User: The CHAD domain-containing protein from Desulfosarcina ovata poses a mixed problem: its site is a helical surface where leucines and a methionine sit among arginines, lysines and acids. A nanobody has to cover the greasy patches without leaving the charges unanswered. These are the two chains.
Target: MATDEITETRQRLRQLSSLSKQSWIDKKLRADLHEMRFRKAIKLALLMLQRRLESGVDGPFDPVISRKLDAISVLLND
Starting nanobody: EVQLQASGGGFVQPGGSLRLSCAASGSISSLDMIGWFRQAPGKEREFVSAINISSGGGSYYADSVKGRFTISRDNSKNTVYLQMNSLRAEDTATYYCAPLAGAYNKDNEDYWGQGTQVTVSS

Here is the predicted structure of the unmutated complex.
Amino acid sequence: MATDEITETRQRLRQLSSLSKQSWIDKKLRADLHEMRFRKAIKLALLMLQRRLESGVDGPFDPVISRKLDAISVLLND
Amino acid sequence: EVQLQASGGGFVQPGGSLRLSCAASGSISSLDMIGWFRQAPGKEREFVSAINISSGGGSYYADSVKGRFTISRDNSKNTVYLQMNSLRAEDTATYYCAPLAGAYNKDNEDYWGQGTQVTVSS
């Protein structure tokens, strides 16, 4: 679940980066793409952190931390 | 993956109006942005308009269509529309809708699909 979402988010970030380089992108669209890329980069970092916690490096995944990460993800997606 | 199908093209006189539809096979919420592009014979495909699908969404237009075209979304139908007013002969083209993120890959014909023909003739 998290691993598949990590892969999807990485792919989307690469696509948006390539899109932002196109010559027909005006200033307004480029600014909004930058905001979207920033939000997805933070989401990726949170997903990767969640995966590390779920892997059991420090034991079973903590439900309190999981709920906090989900709340942050909701805020980042609007 | 969500499939997008453009429709609504046709023949119209200069100064006329048409509304194009971009219907999705499923939820469009995962697409971030949807765009309209057009290609006239002998020309490169060019950007026309785009809409941000997120809740704060913005709309974007090529300079050549600003003030004449309006992009919108029907929240209940997974459909994006392009309302084209004050049409001119130079708007004649095949119109395509696609997820905006993949638009940098111009050579993938499966990505663009068949499009819908708009013909503006006096």
What does the starting design do there?

Reply: No measurement stands behind anything said here; structures and outcomes alike are computed. Numbering runs sequentially along each chain. In the starting model, binder D32 in CDR1 pairs its negative charge with target R12 and K40, while M33 beside it covers target L29, L33 and M36. In CDR3, L100 rests on target L19, and A101 and Y104 lie over Q15. Framework residues F37 and F47 cover target W24, and Y60 contacts K28, L29 and D32.

User: Take L31P/A103E/Y104R, with one mutation in CDR1 and two in CDR3. How does that mutant fare?

Reply: It ranks worse than the starting design, which stays the running best. Originally, L31 only grazes target R12 and A103 only grazes W24, while Y104 lies against Q15, S18 and Q22. The mutant has no reliable modelled pose, so its new contacts are unknown. One possible factor is that E103 and R104 bring charge to places where the binder had a small nonpolar residue and an aromatic one.

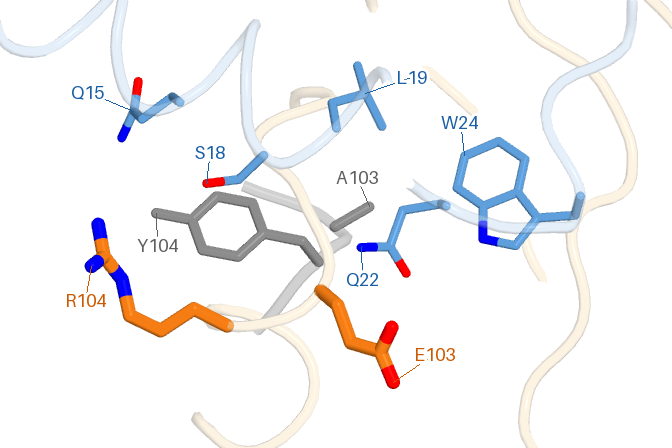
Y104R and A103E near target Q15, S18, L19, Q22 and W24, with the old side chains gray, the new ones orange and the target's residues blue, laid onto the earlier design's pose. Only one of the repeated predictions is pictured each time, with dashes for its possible hydrogen bonds; the description keeps to bonds found in a majority of the models.

User: What about L31Q/D32Y in CDR1 with S54P in CDR2?

Reply: This mutant is expected to reduce affinity, so the starting design remains the running best. D32 packs on target R12 and M36 and forms salt bridges with R12 and K40. L31 has only slight contact with R12, and S54 has no steady contact. Tyrosine carries no negative charge to pair with those two basic residues, a plausible cost of D32Y. The pose is too uncertain to confirm it or to separate the three mutations.

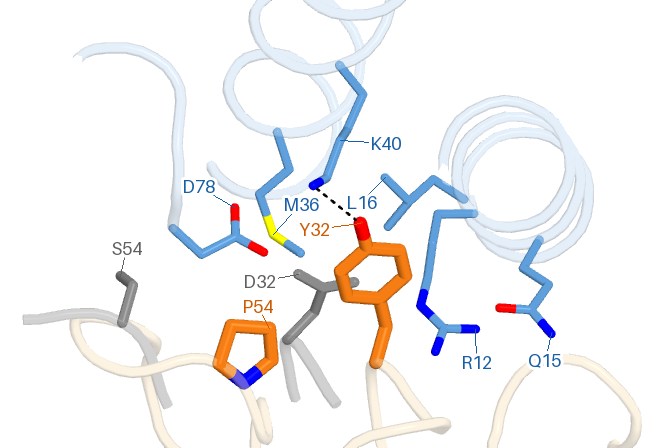
D32Y and S54P, with target R12, Q15, L16, M36, K40 and D78.

User: And D32N/N52L/A103S, spread over CDR1, CDR2 and CDR3?

Reply: By the score it is inferior to the running best, still the starting design. D32N is a close match in size but neutral, so it can no longer form the salt bridges to target R12 and K40; that may be part of the loss. N52 merely brushes target M36, and A103 merely brushes W24. No trustworthy pose shows what L52 or S103 does instead.

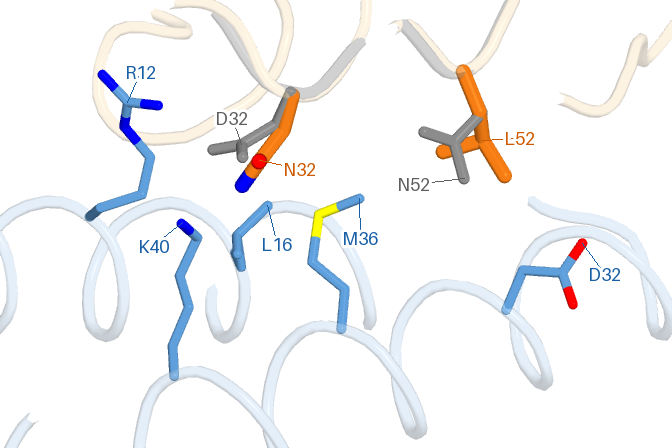
D32N and N52L near target R12, L16, D32, M36 and K40, laid onto the earlier design's pose.

User: Position 32 comes up again in D32T/S59D/L100F, with S59 in CDR2 and L100 in CDR3. What happens?

Reply: The mutant is less likely to bind, by the model, and the starting design is retained. T32 is another neutral replacement for the aspartate that pairs with target R12 and K40, which may again hurt. The original S59 makes a backbone H-bond to target K28, and L100 packs on L19. Whether D59 or F100 keeps those contacts can't be told, because the pose is unreliable.

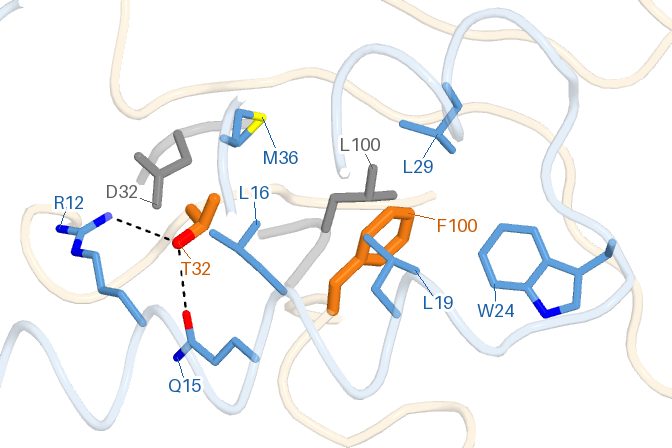
D32T and L100F, with target R12, Q15, L16, L19, W24, L29 and M36.

User: Now N52R/S54A in CDR2 with A101L in CDR3?

Reply: This mutant ranks better and becomes the running best, so all three mutations carry forward. N52 only skims target M36; R52 packs on it and forms salt bridges with E35 and D78. A54 gains contact with D78, and L101 extends from Q15 to L16. The likeliest reason is that a positive side chain now answers two target acids, though the trio was not separated. There are trade-offs: N105 gains an H-bond to target S18, S30 loses its backbone H-bond to R12, and D32 now sits near the like-charged D78.

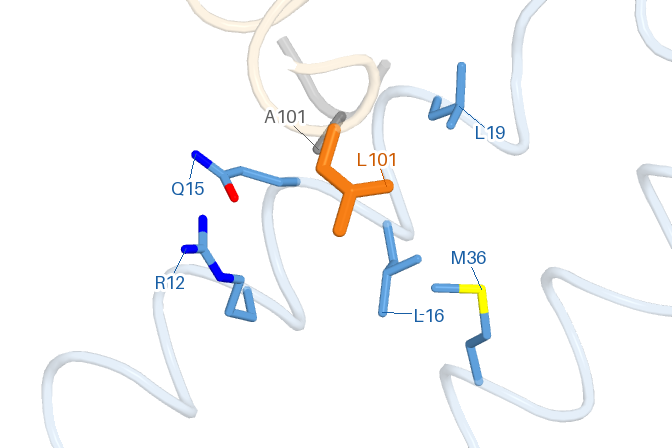
A101L beside target R12, Q15, L16, L19 and M36.

User: From there, how does S30G in CDR1 with L101Y/Y104M in CDR3 compare?

Reply: It scores about level with the running best, so none of its mutations is carried forward. G30 restores the backbone H-bond to target R12. Y101 H-bonds to R12 and packs on it and Q15, but gives up L101's contact with L16. M104 packs on S18 and Q22, losing Y104's contacts with L19 and W24, including an H-bond to W24. The gains and losses may roughly cancel.

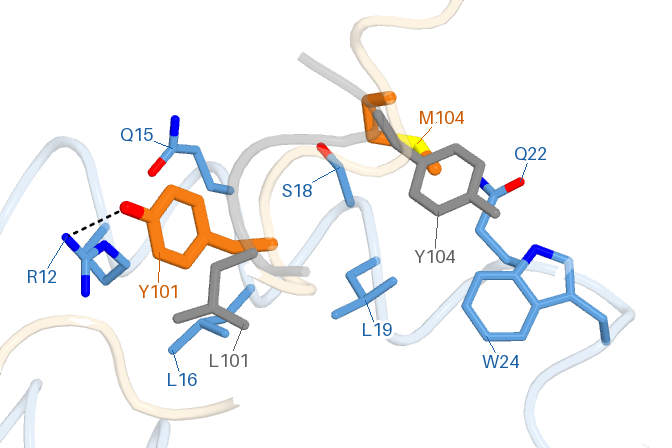
L101Y and Y104M, with target R12, Q15, L16, S18, L19, Q22 and W24.

User: What if the mutant is D32F/R52L/L101F, one mutation in each CDR?

Reply: It is expected to reduce affinity, and the running best holds. F32 covers target R12, L16, L19, L33 and M36, but D32's salt bridge with R12 is gone. L52 still packs on M36 without R52's salt bridges to E35 and D78, and F101 keeps Q15 but not L16. The added greasy contact may not repay the lost charge pairing. The pose also shifts, so no single mutation can be blamed.

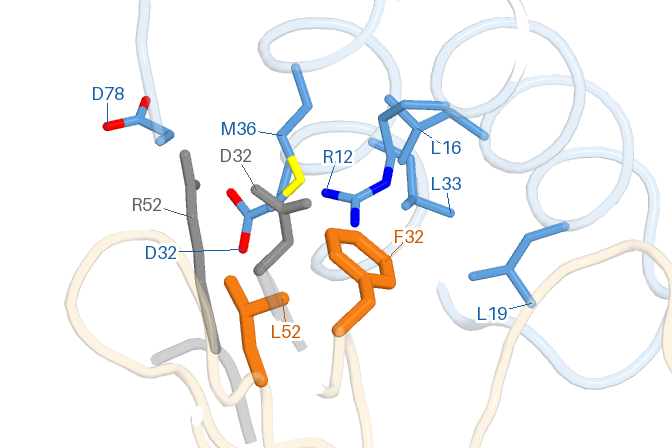
D32F and R52L around target R12, L16, L19, D32, L33, M36 and D78.

User: And M33I in CDR1 with R52S/A54S in CDR2?

Reply: By the score this mutant is far inferior, and the running best is unchanged. S52 has no steady target contact, where R52 packs on M36 and pairs with E35 and D78. S54 likewise loses A54's contact with D78. I33 keeps M36 but drops L29 and L33. Serine is too short and uncharged to stand in for R52, probably a substantial part of the problem, though the three changes come together.

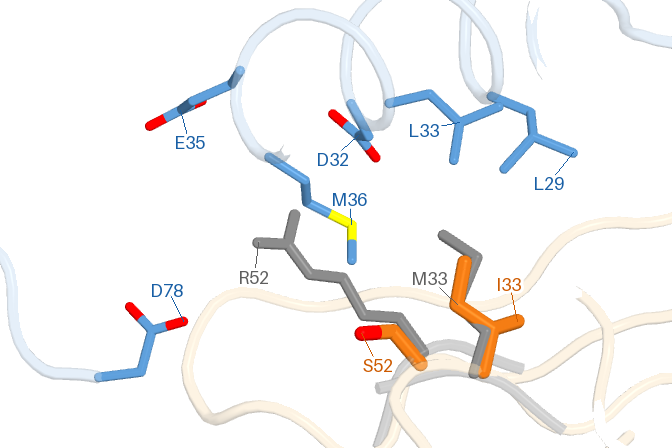
M33I and R52S, with target L29, D32, L33, E35, M36 and D78.

User: How does S59E in CDR2 with L100I/Y104I in CDR3 do?

Reply: It ranks worse, leaving the running best in place. E59 keeps the backbone H-bond to target K28, and I100 keeps L19 while adding W24. I104 touches S18, L19 and Q22, but Y104's packing and H-bond at W24 disappear, as does N105's H-bond to S18. Much of the interface survives, and the contacts don't clearly explain the drop.

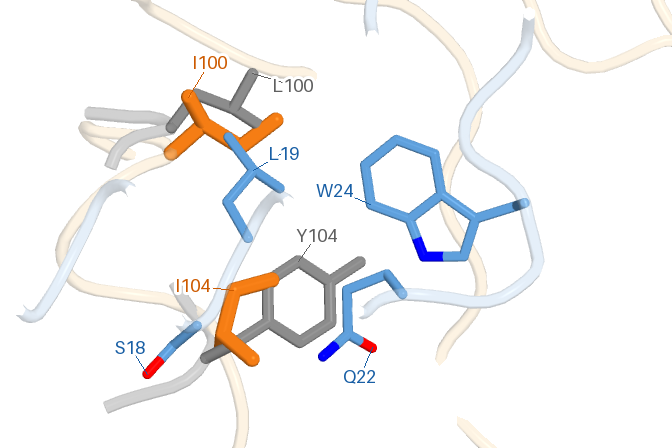
Y104I and L100I beside target S18, L19, Q22 and W24.

User: Next, S30R/M33L in CDR1 and A103L in CDR3?

Reply: This one is more likely to bind, by the model. It becomes the running best, carrying R30, L33 and L103 forward. R30 makes a backbone H-bond to target R12, which S30 only grazes. L33 keeps M36 but loses M33's contacts with L29 and L33. L103 packs on Q22 and W24, where A103 has no steady contact; F37 and L100 also pack on W24, and L101 adds R12. Y104 gives up L19, Q22 and its H-bond to W24. Greater nonpolar cover around W24 may explain the gain, but the mutations are not isolated.

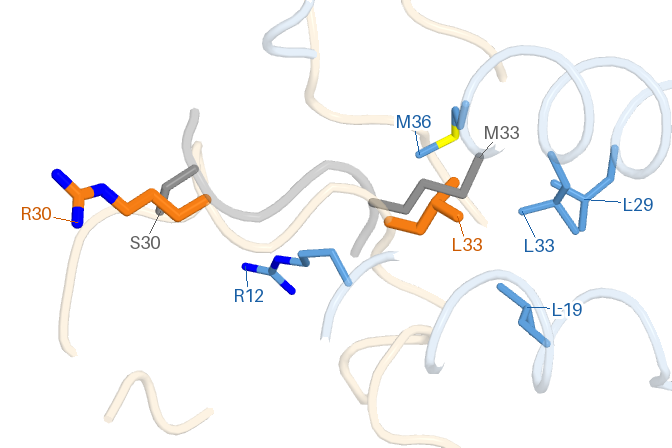
M33L and S30R, with target R12, L19, L29, L33 and M36.

User: With those in place, what does S59N/L101Y/Y104I do, one mutation in CDR2 and two in CDR3?

Reply: The mutant is inferior by the score, so the running best stands. N59 retains the backbone H-bond to target K28. Y101 retains R12 and Q15 but loses L16, and I104 exchanges Q15 for S18. L33 gains L29, while R52 loses its salt bridge with D78. The more polar tyrosine may suit L16 less well than leucine does; unlike the earlier Y101, this one has no H-bond to R12 in compensation.

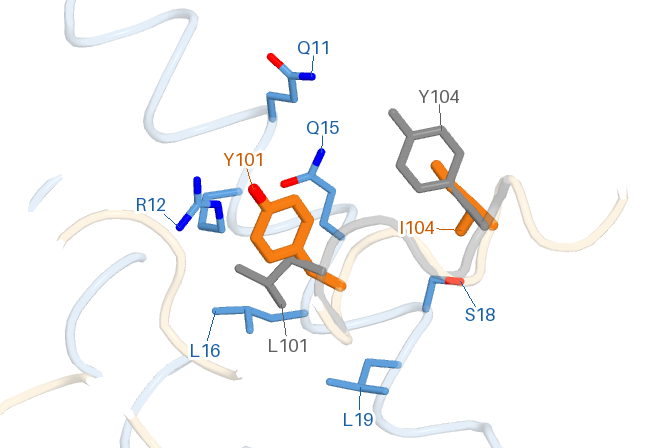
L101Y and Y104I near target Q11, R12, Q15, L16, S18 and L19.

User: How about S55R in CDR2 with L103I/Y104F in CDR3?

Reply: It is expected to enhance affinity and becomes the running best, with all three mutations kept. S55 only brushes target D78. R55 packs on D78 and R39, and its side chain H-bonds to the backbone of L75 and N77. That longer, polar reach is the probable benefit, despite the like charge of nearby R39. In CDR3 the picture is less favorable: I103 merely grazes L19 after losing Q22 and W24, and F104 exchanges Q15 for S18. The separate effects remain unknown.

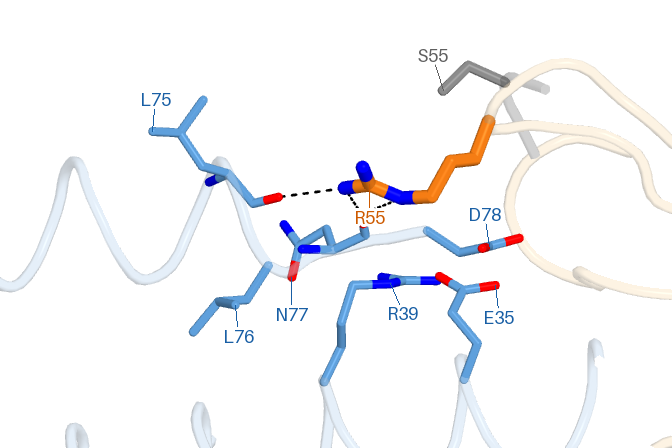
S55R beside target E35, R39, L75, L76, N77 and D78.

User: Then L33F/R52V/L101K, again touching all three CDRs?

Reply: It ranks far worse, and the running best is retained. L33 packs on target M36, R52 pairs with E35 and D78, and L101 packs on R12, Q15 and L16. The mutant's pose is not dependable, so the replacement contacts can't be described. Valine cannot supply R52's positive charge, a likely contributor, but F33 and K101 may matter too.

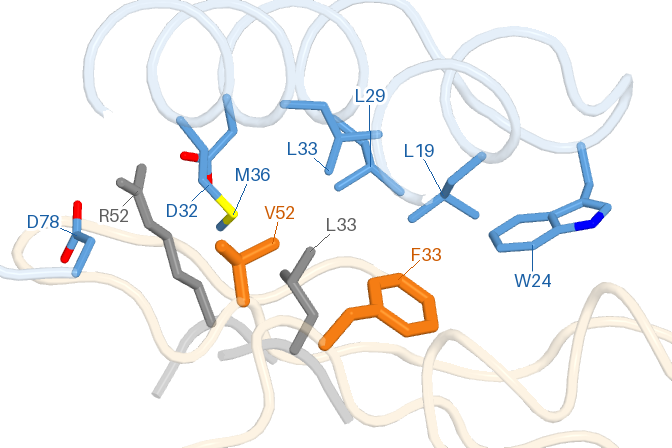
R52V and L33F, with target L19, W24, L29, D32, L33, M36 and D78.

User: What happens with R55Y in CDR2 and L101V/F104I in CDR3?

Reply: By the model it is much less likely to bind, so nothing is carried forward. Y55 still packs on target D78, but R55's contact with R39 and its side-chain H-bonds to the backbone of L75 and N77 are lost. V101 keeps Q15 and L16 without R12, and I104 has only marginal contact with L19 in place of F104's packing on S18. Losing the H-bonds of R55 may weigh most, though the shorter V101 could add to it.

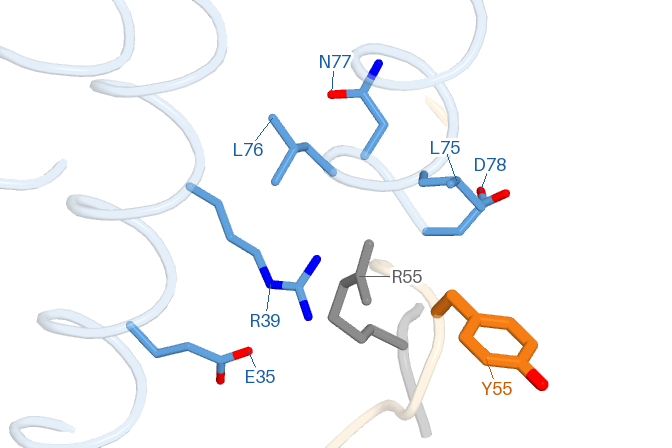
R55Y around target E35, R39, L75, L76, N77 and D78.

User: And if all the mutations fall in CDR2, as R52L/A54S/R55S?

Reply: Affinity is expected to fall sharply, and the running best stays put. L52 holds on to target M36 but not the salt bridges to E35 and D78. S54 loses D78, and S55 only skims it, without R55's H-bonds to the backbone of L75 and N77. Removing two positive side chains beside target acids is a plausible cause. Which arginine matters more is not resolved here.

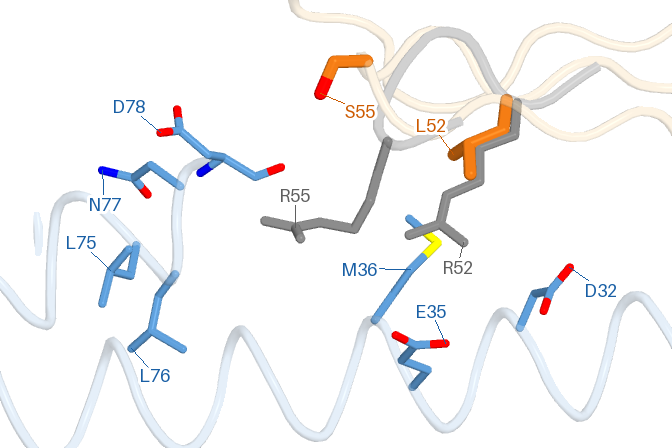
R55S and R52L, with target D32, E35, M36, L75, L76, N77 and D78.

User: What about D32Y in CDR1 with L101S/I103N in CDR3?

Reply: This mutant is far inferior by the score, and the running best is unchanged. Y32 packs on target R12, L16 and D78 and H-bonds to D78, but the salt bridge between D32 and R12 is gone. S101 and N103 have no steady contact, whereas L101 covers R12, Q15 and L16. R52 also loses its salt bridge with D78. Small, polar S101 probably leaves the greasy part of this patch uncovered, but D32Y may be costly as well.

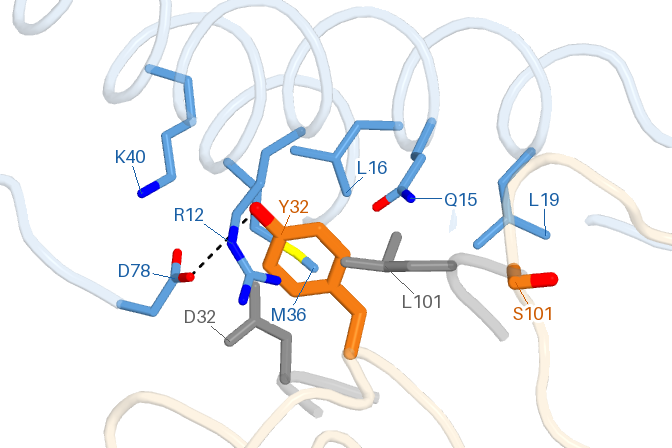
D32Y and L101S beside target R12, Q15, L16, L19, M36, K40 and D78.

User: Does the picture differ for D32E/L33F in CDR1 with R52Y in CDR2?

Reply: The mutant ranks worse, so the running best remains. E32 preserves the charge and the salt bridge with target R12, but not D32's packing on M36. F33 gains L19, L29 and L33 alongside M36. Y52 keeps M36 yet lacks R52's salt bridges to E35 and D78, and R55 loses its H-bonds to the backbone of L75 and N77. The missing charge at 52 may outweigh F33's extra contact.

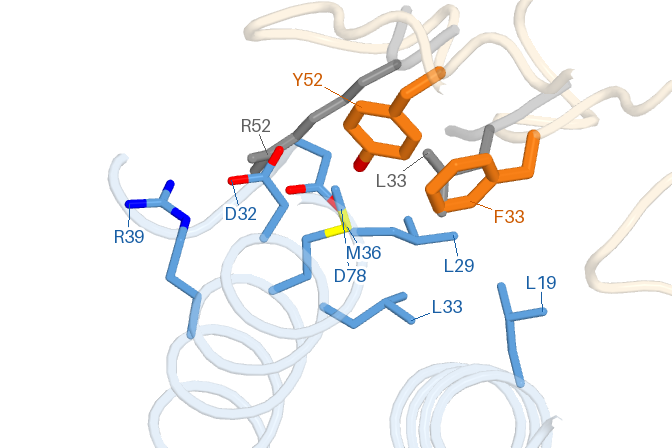
L33F and R52Y, with target L19, L29, D32, L33, M36, R39 and D78.

User: How does L33I/A54L/F104Y rank, with one mutation in each CDR?

Reply: It is roughly equal to the running best, which is kept. I33 still packs on target M36, and L54 on D78. Y104 moves from S18 to Q15, while I103 picks up S18. Yet D32 loses its salt bridge with R12 and its packing on M36, and R52 loses its salt bridge with D78. The contacts don't explain why those losses leave the ranking almost unmoved.

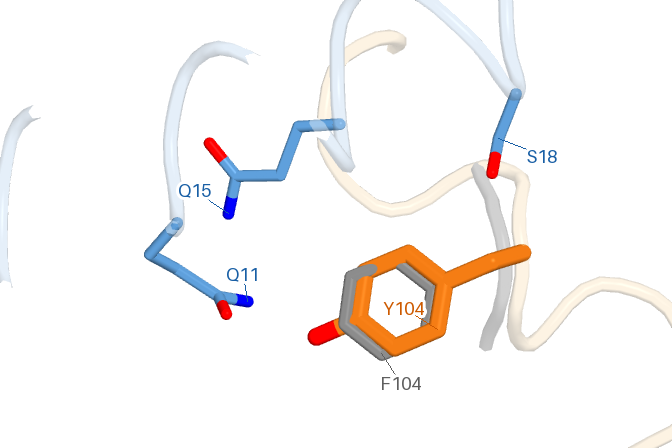
F104Y near target Q11, Q15 and S18.

User: And L33I/R52Q/L100Q, also one per CDR?

Reply: It ranks far worse, and the running best is not replaced. I33 only grazes target L19 and L29, losing M36. Q52 packs on M36 but forms no salt bridge with E35 or D78. Q100 sits on Q15 instead of L19, and R55 loses its H-bonds to the backbone of L75 and N77. D32 gains L16 and a salt bridge with K40. Neutral glutamine cannot replace the charge of R52, a probable factor, with L100Q possibly contributing.

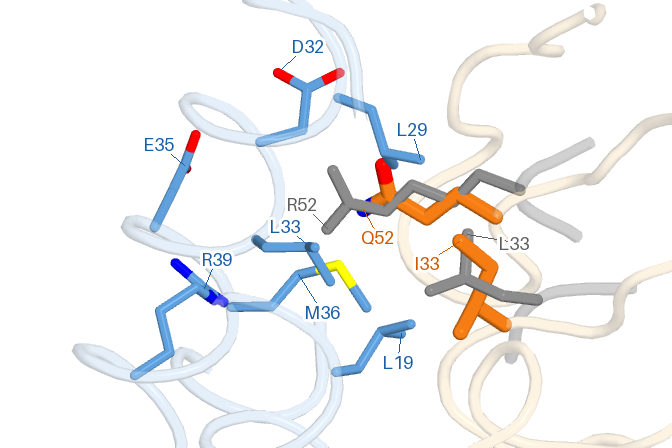
R52Q and L33I around target L19, L29, D32, L33, E35, M36 and R39.

User: Which design is best overall, and what does this target want from a binder?

Reply: The best is the starting nanobody carrying S30R/M33L/N52R/S54A/S55R/A101L/A103I/Y104F. It ranks far better than the start, though its predicted interface is only moderately confident.
Final nanobody: EVQLQASGGGFVQPGGSLRLSCAASGSISRLDLIGWFRQAPGKEREFVSAIRIARGGGSYYADSVKGRFTISRDNSKNTVYLQMNSLRAEDTATYYCAPLLGIFNKDNEDYWGQGTQVTVSS

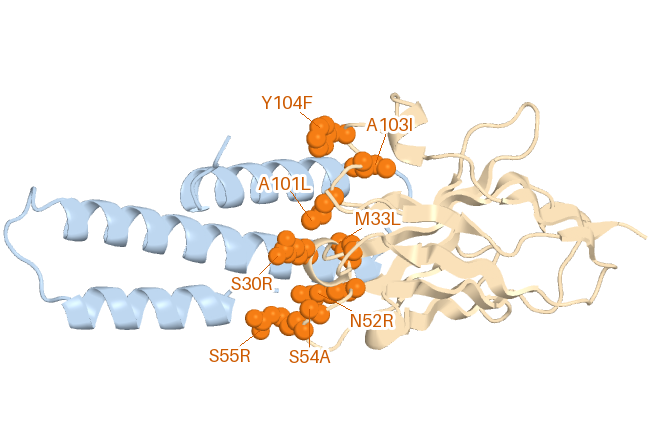
The whole final complex, with the target pale blue, the binder pale orange and the side chains that differ from the start shown as orange spheres.

The predictions favor positive charge in CDR2. R52 answers target E35 and D78, and every mutant that replaces it ranks worse or far worse. R55 reaches the backbone of L75 and N77; both replacements rank far worse. In CDR1, they favor keeping D32 opposite R12, since no replacement helps, even glutamate. Companion mutations keep all of these lessons provisional.

Nonpolar side chains suit the ridge between the charges. Leucine serves at 33, over M36; isoleucine there gives mixed results, and phenylalanine appears only in mutants that rank worse. Leucine is also the safest choice at 100, near L19, and at 101, over R12, Q15 and L16, where tyrosine is at best neutral. At 54, alanine or leucine looks preferable to serine or proline. Position 103 leans nonpolar, and 104 leans aromatic: isoleucine there appears only in mutants that rank worse, while methionine is neutral in its one mutant.

At 30 and 59, the contact comes from the binder's backbone, so side-chain changes have less obvious effects; still, no change at S59 accompanies a gain. F37 and F47 on W24, and Y60 on K28, L29 and D32, are never varied, so keeping them is prudent rather than proven. What to avoid, on these predictions, is trading the charges at 32, 52 or 55 for greasy or small neutral side chains, or putting polar ones at 100 and 101.